The target was the head-tail adaptor protein from the Rhizobium/Agrobacterium group.

Target sequence: MVFDPGELRVRLELERPVSVADGQGGEVVSFVSLGGLWGRIEPVAAVSVETGGLRQSTVTHEIVVRQRSDLVSGMRFVKEGRRFLVRAVHDPDEGGRYLVCRCLEEGR

Starting nanobody (VHH), numbered sequentially: EVQLQASGGGLVQAGGSLRLSCAASGSFLSIVRMAWYRQSPGKERELVAKSEFRITYYADSVKGRFTISNDAAKNTVDLQMNSLKPEDTAVYYCNALVLTLVGGRVRGQSVWGQGTQVTVSS

Here is the predicted structure of the unmutated complex.
Amino acid sequence: MVFDPGELRVRLELERPVSVADGQGGEVVSFVSLGGLWGRIEPVAAVSVETGGLRQSTVTHEIVVRQRSDLVSGMRFVKEGRRFLVRAVHDPDEGGRYLVCRCLEEGR
Amino acid sequence: EVQLQASGGGLVQAGGSLRLSCAASGSFLSIVRMAWYRQSPGKERELVAKSEFRITYYADSVKGRFTISNDAAKNTVDLQMNSLKPEDTAVYYCNALVLTLVGGRVRGQSVWGQGTQVTVSS
């Protein structure tokens, strides 16, 4: 796969989940910003599958960004209130330049 | 529902080793943190080690002796405990912060396993 860095033109916010004490001995999850970045976002076909009677979530979008060591599954991209949970991350050509993030859009 | 099963505790002589294992099962989108805590009688539960976003943390009392590692294929996290001391005697608990999908929304859930006893004799 060949990428032109100029095609990373969508402004995104990257967030990571954090746990916060709920004051009652438990914890809740919120998301905090790791800052903005440029990316490319493309919708993909979404498929829900059942395995053993369980429904599993699918991927709805691919988001491409420049390589960074802190971006892993469980983080989230935000674009103008739309939230995209990162399900998987890979380097598309093993070149160390880009990450392709397979994402599930929340609420879709 | 997400469940954690901890195992691997037991009785060991000082200077020995044990390996604890924690297996996650159930329906979840992602495990974002796996951690081991311990609690001795009369004391508060304390964080021993955690793995979060490829970053590991260890309590000072166990640095260099304990190693946390995970196996994504098995959804397990292990705690290798070497050079054990009597003061490591405690009930050890695993904990995970998981993300689940509830009504189309991503929700976080902190889940605890049952404890496993580690006893280090002098």

All structures and binding outcomes described here were computed, and none was checked by experiment.

The first mutant changed S to G at position 110, in CDR3, where the serine lay against the target's E27 and hydrogen-bonded to it. Binding was predicted to be essentially unchanged, and the starting design remained the baseline. Glycine has no hydroxyl and only grazed E27, so this hydrogen bond appeared to be dispensable.

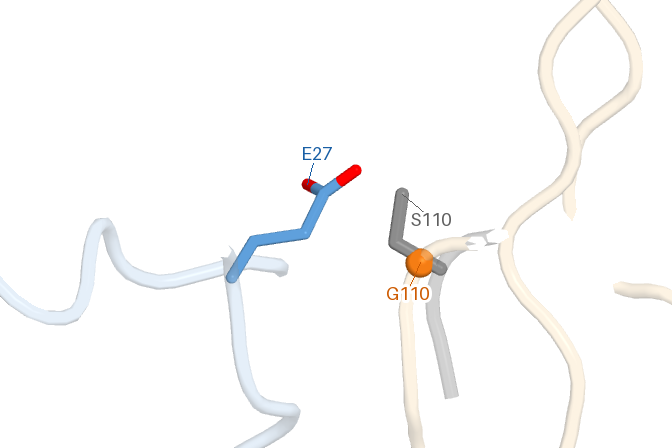
S to G at position 110 beside target E27, with the old side chain in gray, the new one in orange and target residues in blue. Here and below, any dashes link polar atoms that lie close in one sampled model; some don't hold up in repeat predictions, and the text doesn't count them.

The next substitution, Q to K at position 109, replaced a CDR3 glutamine that just brushed the target's V29. It made no appreciable difference to predicted binding and was not kept. The lysine found no lasting partner, which suggested that the position lay at the margin of the interface.

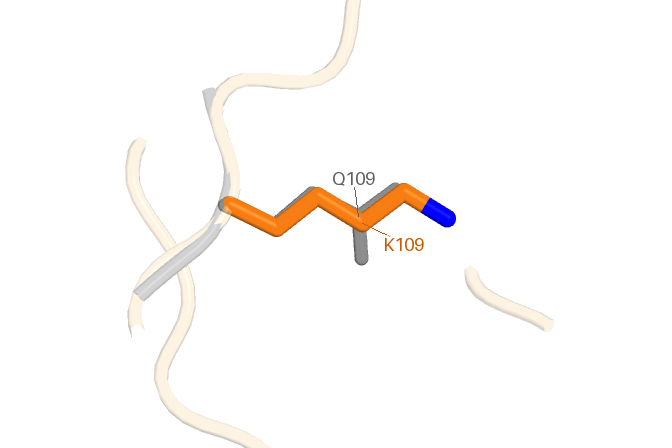
Q to K at position 109, with no target residue near enough to be drawn.

L to V at position 99 shortened a CDR3 side chain that rested on the target's G74 and L85. This mutant was predicted to impair binding, and the leucine stayed. Valine still met L85 but no longer reached G74. It probably filled the space less completely, being one carbon smaller and branched closer to the backbone.

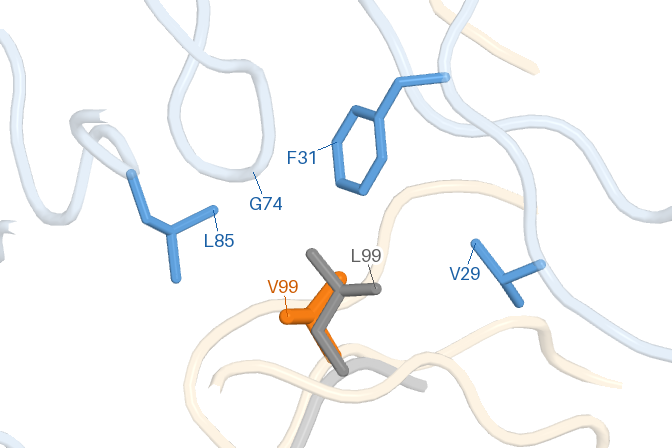
L to V at position 99, with target V29, F31, G74 and L85.

One mutant combined S to N at position 30, in CDR1, with R to Y at position 105, in CDR3. The serine had only skimmed the target's S73 and G74, while the arginine lay against the target's E106. The pair was predicted to improve binding and became the baseline. N30 settled against G74 and hydrogen-bonded to the target's R87, and Y105 rested on the target's G107. The asparagine amide plausibly reached a partner too distant for serine, but neither substitution was tested alone, so the gain belonged to the pair.

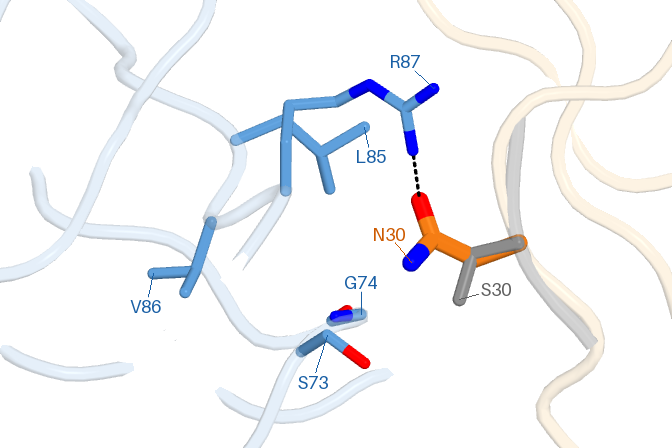
S to N at position 30, with target S73, G74, L85, V86 and R87.

Two CDR1 neighbors were then changed together, L to G at position 29 and N to Q at position 30. In the baseline, L29 touched the target's L85, R87 and L104 and made a backbone hydrogen bond to R87, while N30 engaged G74 and R87. The substitutions were predicted to destabilize the complex, and both were dropped. G29 had no persistent contact. Q30 lay against the target's S73, G74 and R87, with its hydrogen bond now going to the backbone of V86. Losing the leucine's nonpolar surface was a likely cost, although the glutamine may also have contributed.

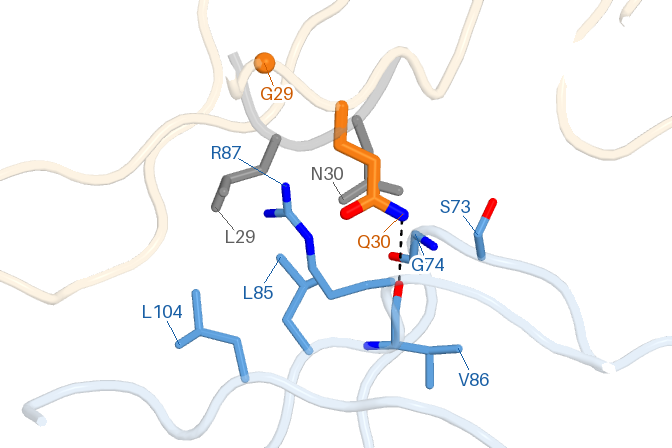
L to G at position 29 and N to Q at position 30, with target S73, G74, L85, V86, R87 and L104.

Another double mutant carried L to I at position 29 and L to V at position 99, replacing two leucines that both leaned on the target's L85. It was predicted to impair binding and was set aside. The nanobody shifted on the target: I29 kept L85 and R87 but lost L104 and the backbone hydrogen bond, and V99 scarcely reached L85. New contacts, from binder N30 to the backbone of target S73 and from binder V106 to target F31, did not compensate. Since valine at 99 had already been unfavorable alone, the isoleucine's share was uncertain.

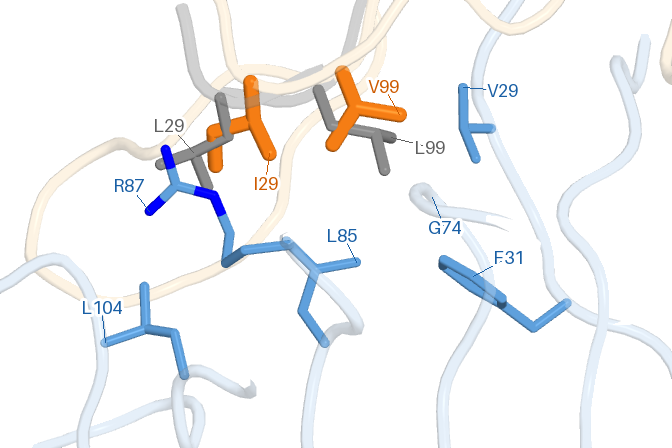
L to I at position 29 and L to V at position 99, with target V29, F31, G74, L85, R87 and L104.

G to D at position 103 added a charge at a CDR3 site with no consistent target contact. Predicted binding stayed about level, and the baseline stood. The aspartate also remained clear of the target, presumably facing solvent.

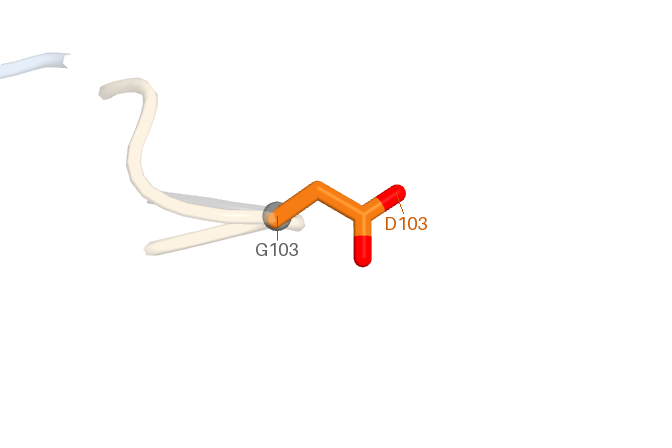
G to D at position 103, with no target residue close enough to show.

In CDR2, F to V at position 53 removed an aromatic ring that had covered the target's R16, P17, V72 and M75. The complex was predicted to be about as stable as before, and the substitution was not adopted. Valine made only glancing contact with V72. Elsewhere, binder R33 lost its hydrogen bond to target S19, and binder L99 traded target G74 for V29. The contacts did not explain why so much could be lost so cheaply, though the ring may have been an imperfect fit.

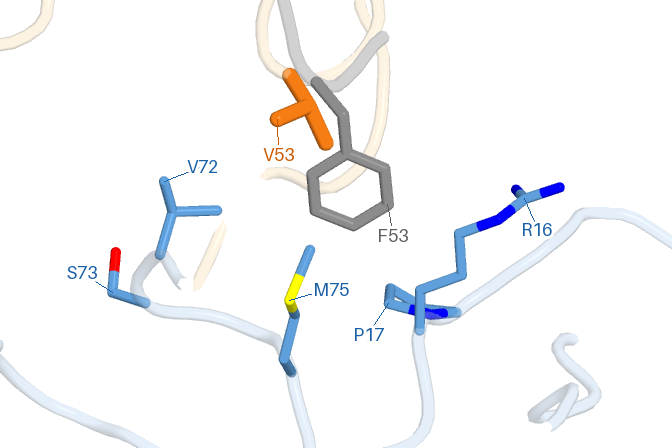
F to V at position 53, with target R16, P17, V72, S73 and M75.

F to M at position 53 replaced the same ring with an unbranched, flexible side chain. This substitution was predicted to stabilize the complex and was carried into the baseline. Methionine gave up the target's R16, retained P17, V72 and M75, and added G74. It could probably follow this largely nonpolar surface more closely than a rigid ring, while offering reach that valine lacked.

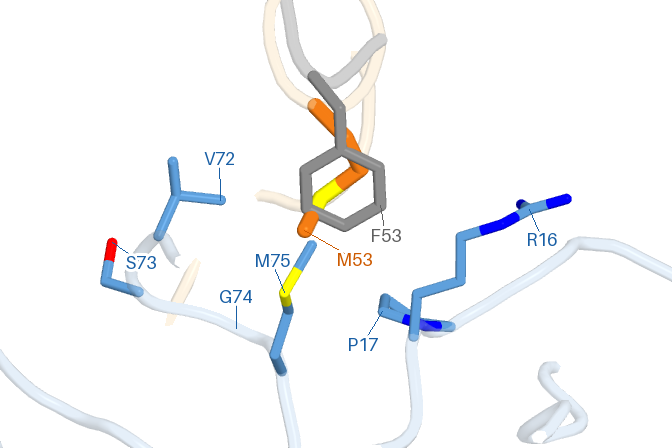
F to M at position 53, with target R16, P17, V72, S73, G74 and M75.

The next mutant paired S to A at position 27 with F to Q at position 28, both in CDR1. The serine had lightly touched the target's L54, and the phenylalanine had no regular partner. No real change in binding was predicted, so neither was retained. Both new residues stayed off the target, consistent with this end of the loop contributing little.

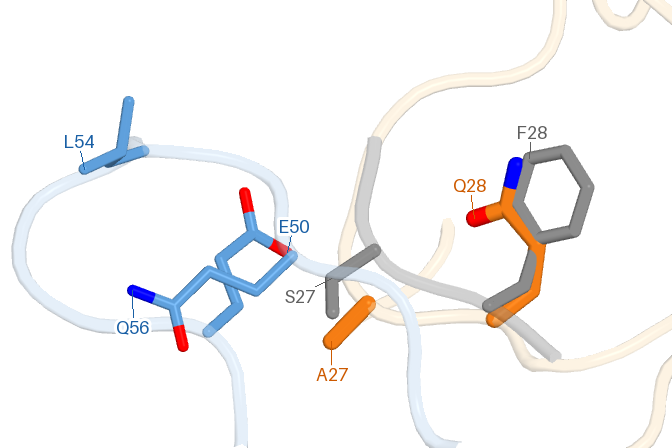
S to A at position 27 and F to Q at position 28, with target E50, L54 and Q56.

G to Q at position 108 placed a side chain on a CDR3 glycine that had grazed the target's V29. It was predicted to impair binding severely and was discarded. No reliable docking arrangement emerged, so there were no new contacts to interpret. The side chain may have crowded the target strand, or the loop may have needed a backbone shape that glycine adopts most easily.

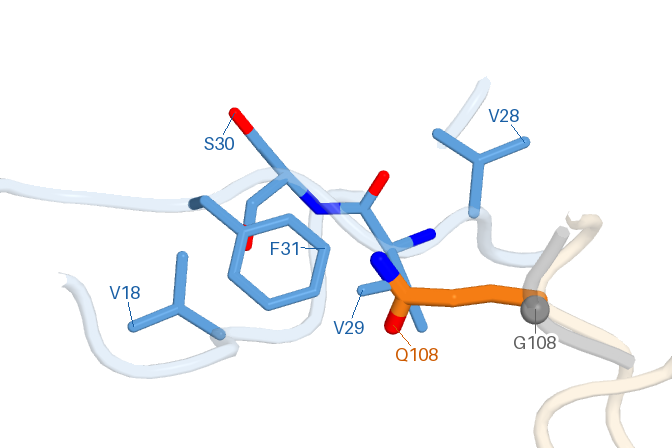
G to Q at position 108, overlaid on the baseline's pose, with target V18, V28, V29, S30 and F31.

V to I at position 32 added one carbon to a CDR1 residue that sat against the target's P17. The mutant was predicted to improve binding and became the baseline. Isoleucine had the same partner, and binder L97 lost its contact with target S19, so the contacts alone did not account for the gain. A slightly fuller fit against the proline ring was one possibility.

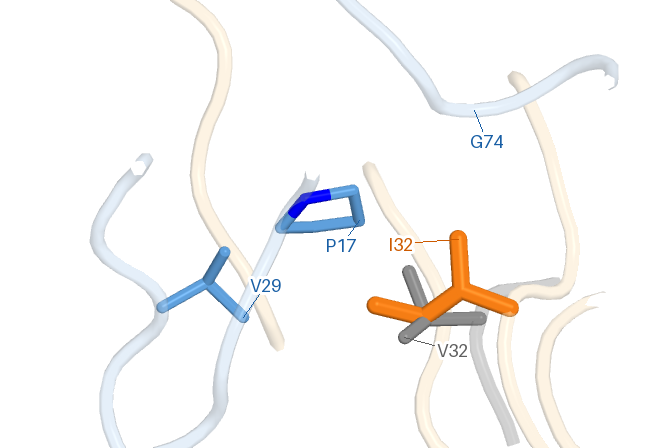
V to I at position 32, with target P17, V29 and G74.

I to R at position 32 was then combined with Y to F at position 105, altering the residues that met the target's P17 and G107, respectively. Together they were predicted to destabilize the complex greatly, and neither was kept. The mutant could not be placed on the target with any confidence. Forcing a long, charged arginine into a nonpolar site seemed a likelier cause than removing the tyrosine hydroxyl, but the two effects were not separated.

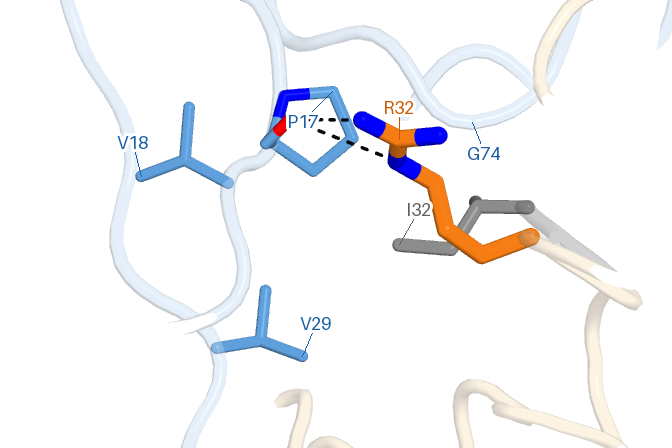
I to R at position 32, with target P17, V18, V29 and G74.

I to F at position 32 put an aromatic ring in place of the isoleucine beside the target's P17. Binding was predicted to be impaired, and isoleucine was retained. The ring spread across the target's P17, V18 and S19, but binder L99 lost target L85 and binder S110 lost its hold on target E27. The extra bulk apparently gained local contact at the expense of the seating of CDR3.

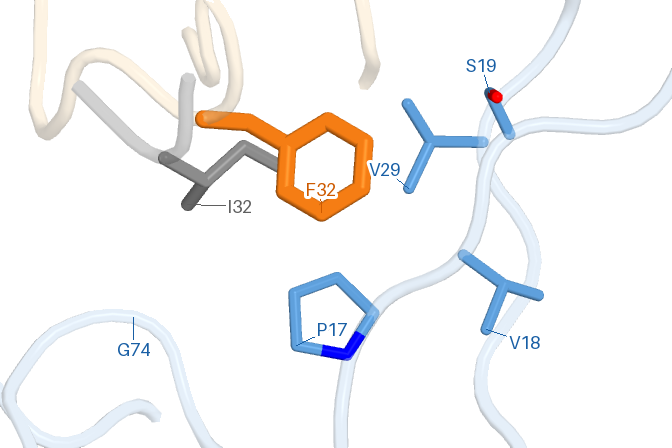
I to F at position 32, with target P17, V18, S19, V29 and G74.

R to E at position 54 reversed the charge of a CDR2 residue lying against the target's V72. The predicted stability of the complex hardly moved, and arginine remained in the baseline. Glutamate touched V72 as well, suggesting that the contact depended on the aliphatic stem common to both residues and little on charge.

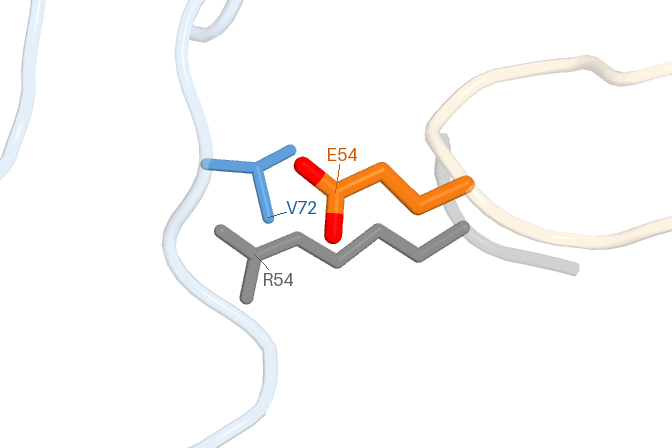
R to E at position 54, with target V72.

G to F at position 108 introduced a large nonpolar group where glycine had made faint contact with the target's V29. This was predicted to destabilize the complex, and the glycine stayed. The ring met the target's P17, V29 and F31, and binder I32 gained target G74, but binder L99 was parted from V29. Phenylalanine was tolerated better than glutamine, perhaps because its surroundings were nonpolar, yet both results pointed to a need for glycine's small size or backbone freedom.

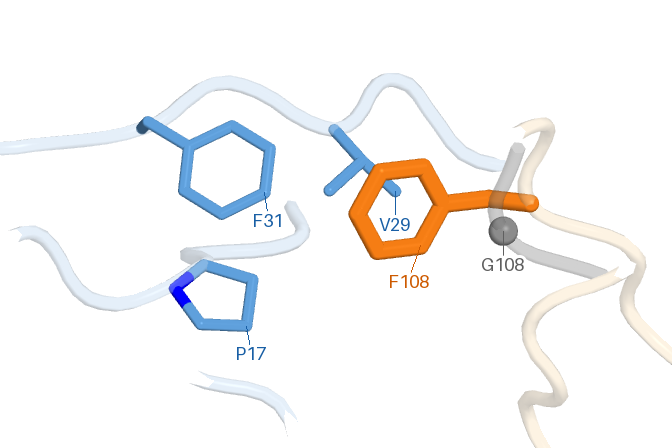
G to F at position 108, with target P17, V29 and F31.

M to H at position 53 exchanged the methionine spanning the target's P17, V72, G74 and M75 for a polar ring. The substitution was predicted to impair binding and was not carried forward. Histidine kept only P17, and binder R54 lost target V72, although binder L97 regained target S19. A rigid, polar group probably suited this patch less well than a pliable, nonpolar one.

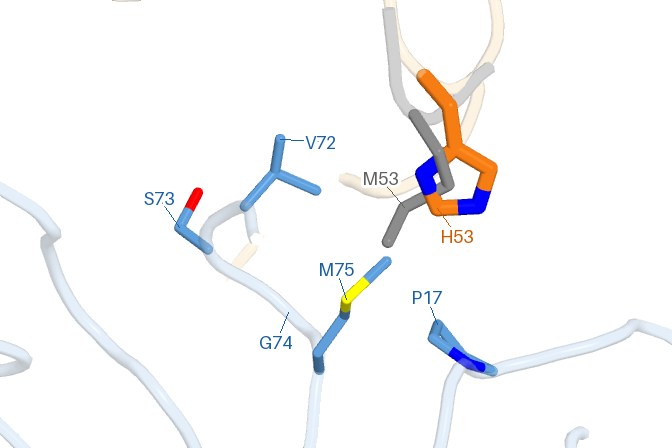
M to H at position 53, with target P17, V72, S73, G74 and M75.

R to T at position 33 replaced the CDR1 arginine that formed a salt bridge with the target's E27. The mutant was predicted to destabilize the complex, leaving the baseline as it was. Threonine only brushed the target's S19, and binder S110 also let go of E27. Binder E52 gained a hydrogen bond to S19 and binder L97 came against it, without making up the difference. Because removing the serine at 110 had earlier been neutral, the lost salt bridge was the more probable cause.

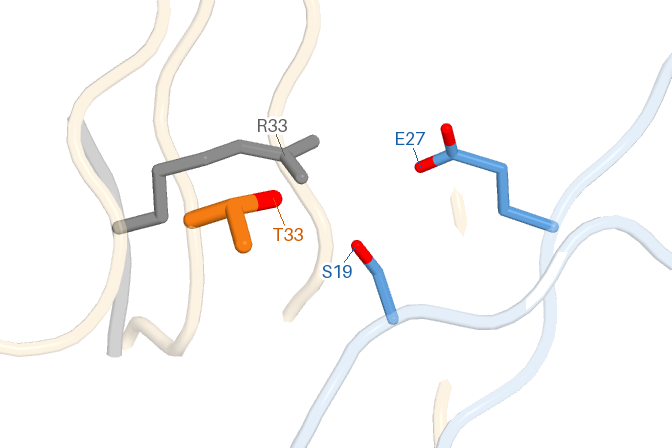
R to T at position 33, with target S19 and E27.

The best design carried S to N at position 30, V to I at position 32, F to M at position 53 and R to Y at position 105. Its interface was modelled with confidence, and its binding was predicted to be greatly improved over that of the starting nanobody.

Final sequence: EVQLQASGGGLVQAGGSLRLSCAASGSFLNIIRMAWYRQSPGKERELVAKSEMRITYYADSVKGRFTISNDAAKNTVDLQMNSLKPEDTAVYYCNALVLTLVGGYVRGQSVWGQGTQVTVSS

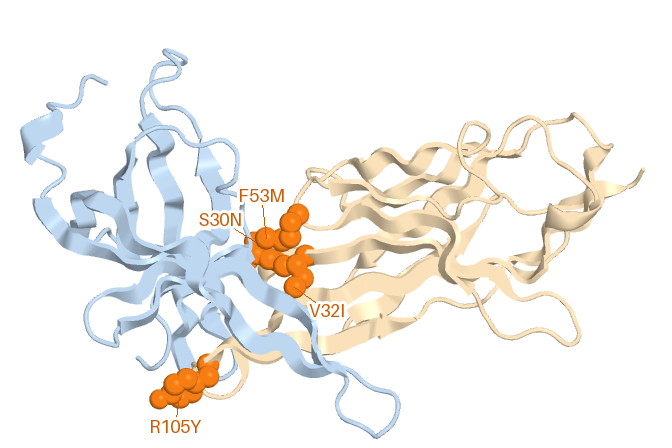
The whole final complex, with the target in pale blue, the binder in pale orange and the side chains that differ from the start as orange spheres.

The predictions favored a binder that covered the target's nonpolar surface with well-sized aliphatic side chains: isoleucine at 32 against P17, methionine at 53 across P17, V72, G74 and M75, and leucine at 99 against V29, G74 and L85. Leucine at 29, against the target's L85, R87 and L104, also appeared useful, although it was only replaced in double mutants. Among polar contacts, the predictions favored arginine at 33 opposite target E27, and asparagine at 30, bonded to target R87, in combination with tyrosine at 105. Binder L97, L101, G104 and V106 completed the CDR3 contact, the last two through backbone hydrogen bonds to target G107 and E106, but were never varied.

Binder positions 27, 28, 54, 103, 109 and 110 tolerated the substitutions tried. The predictions disfavored replacing glycine at 108, shortening the side chains at 33 or 99, placing a polar ring at 53, and putting an aromatic ring or probably a charge at 32. At positions 32 and 108, touching more of the target was predicted to impair binding, so fit appeared to matter more than bulk.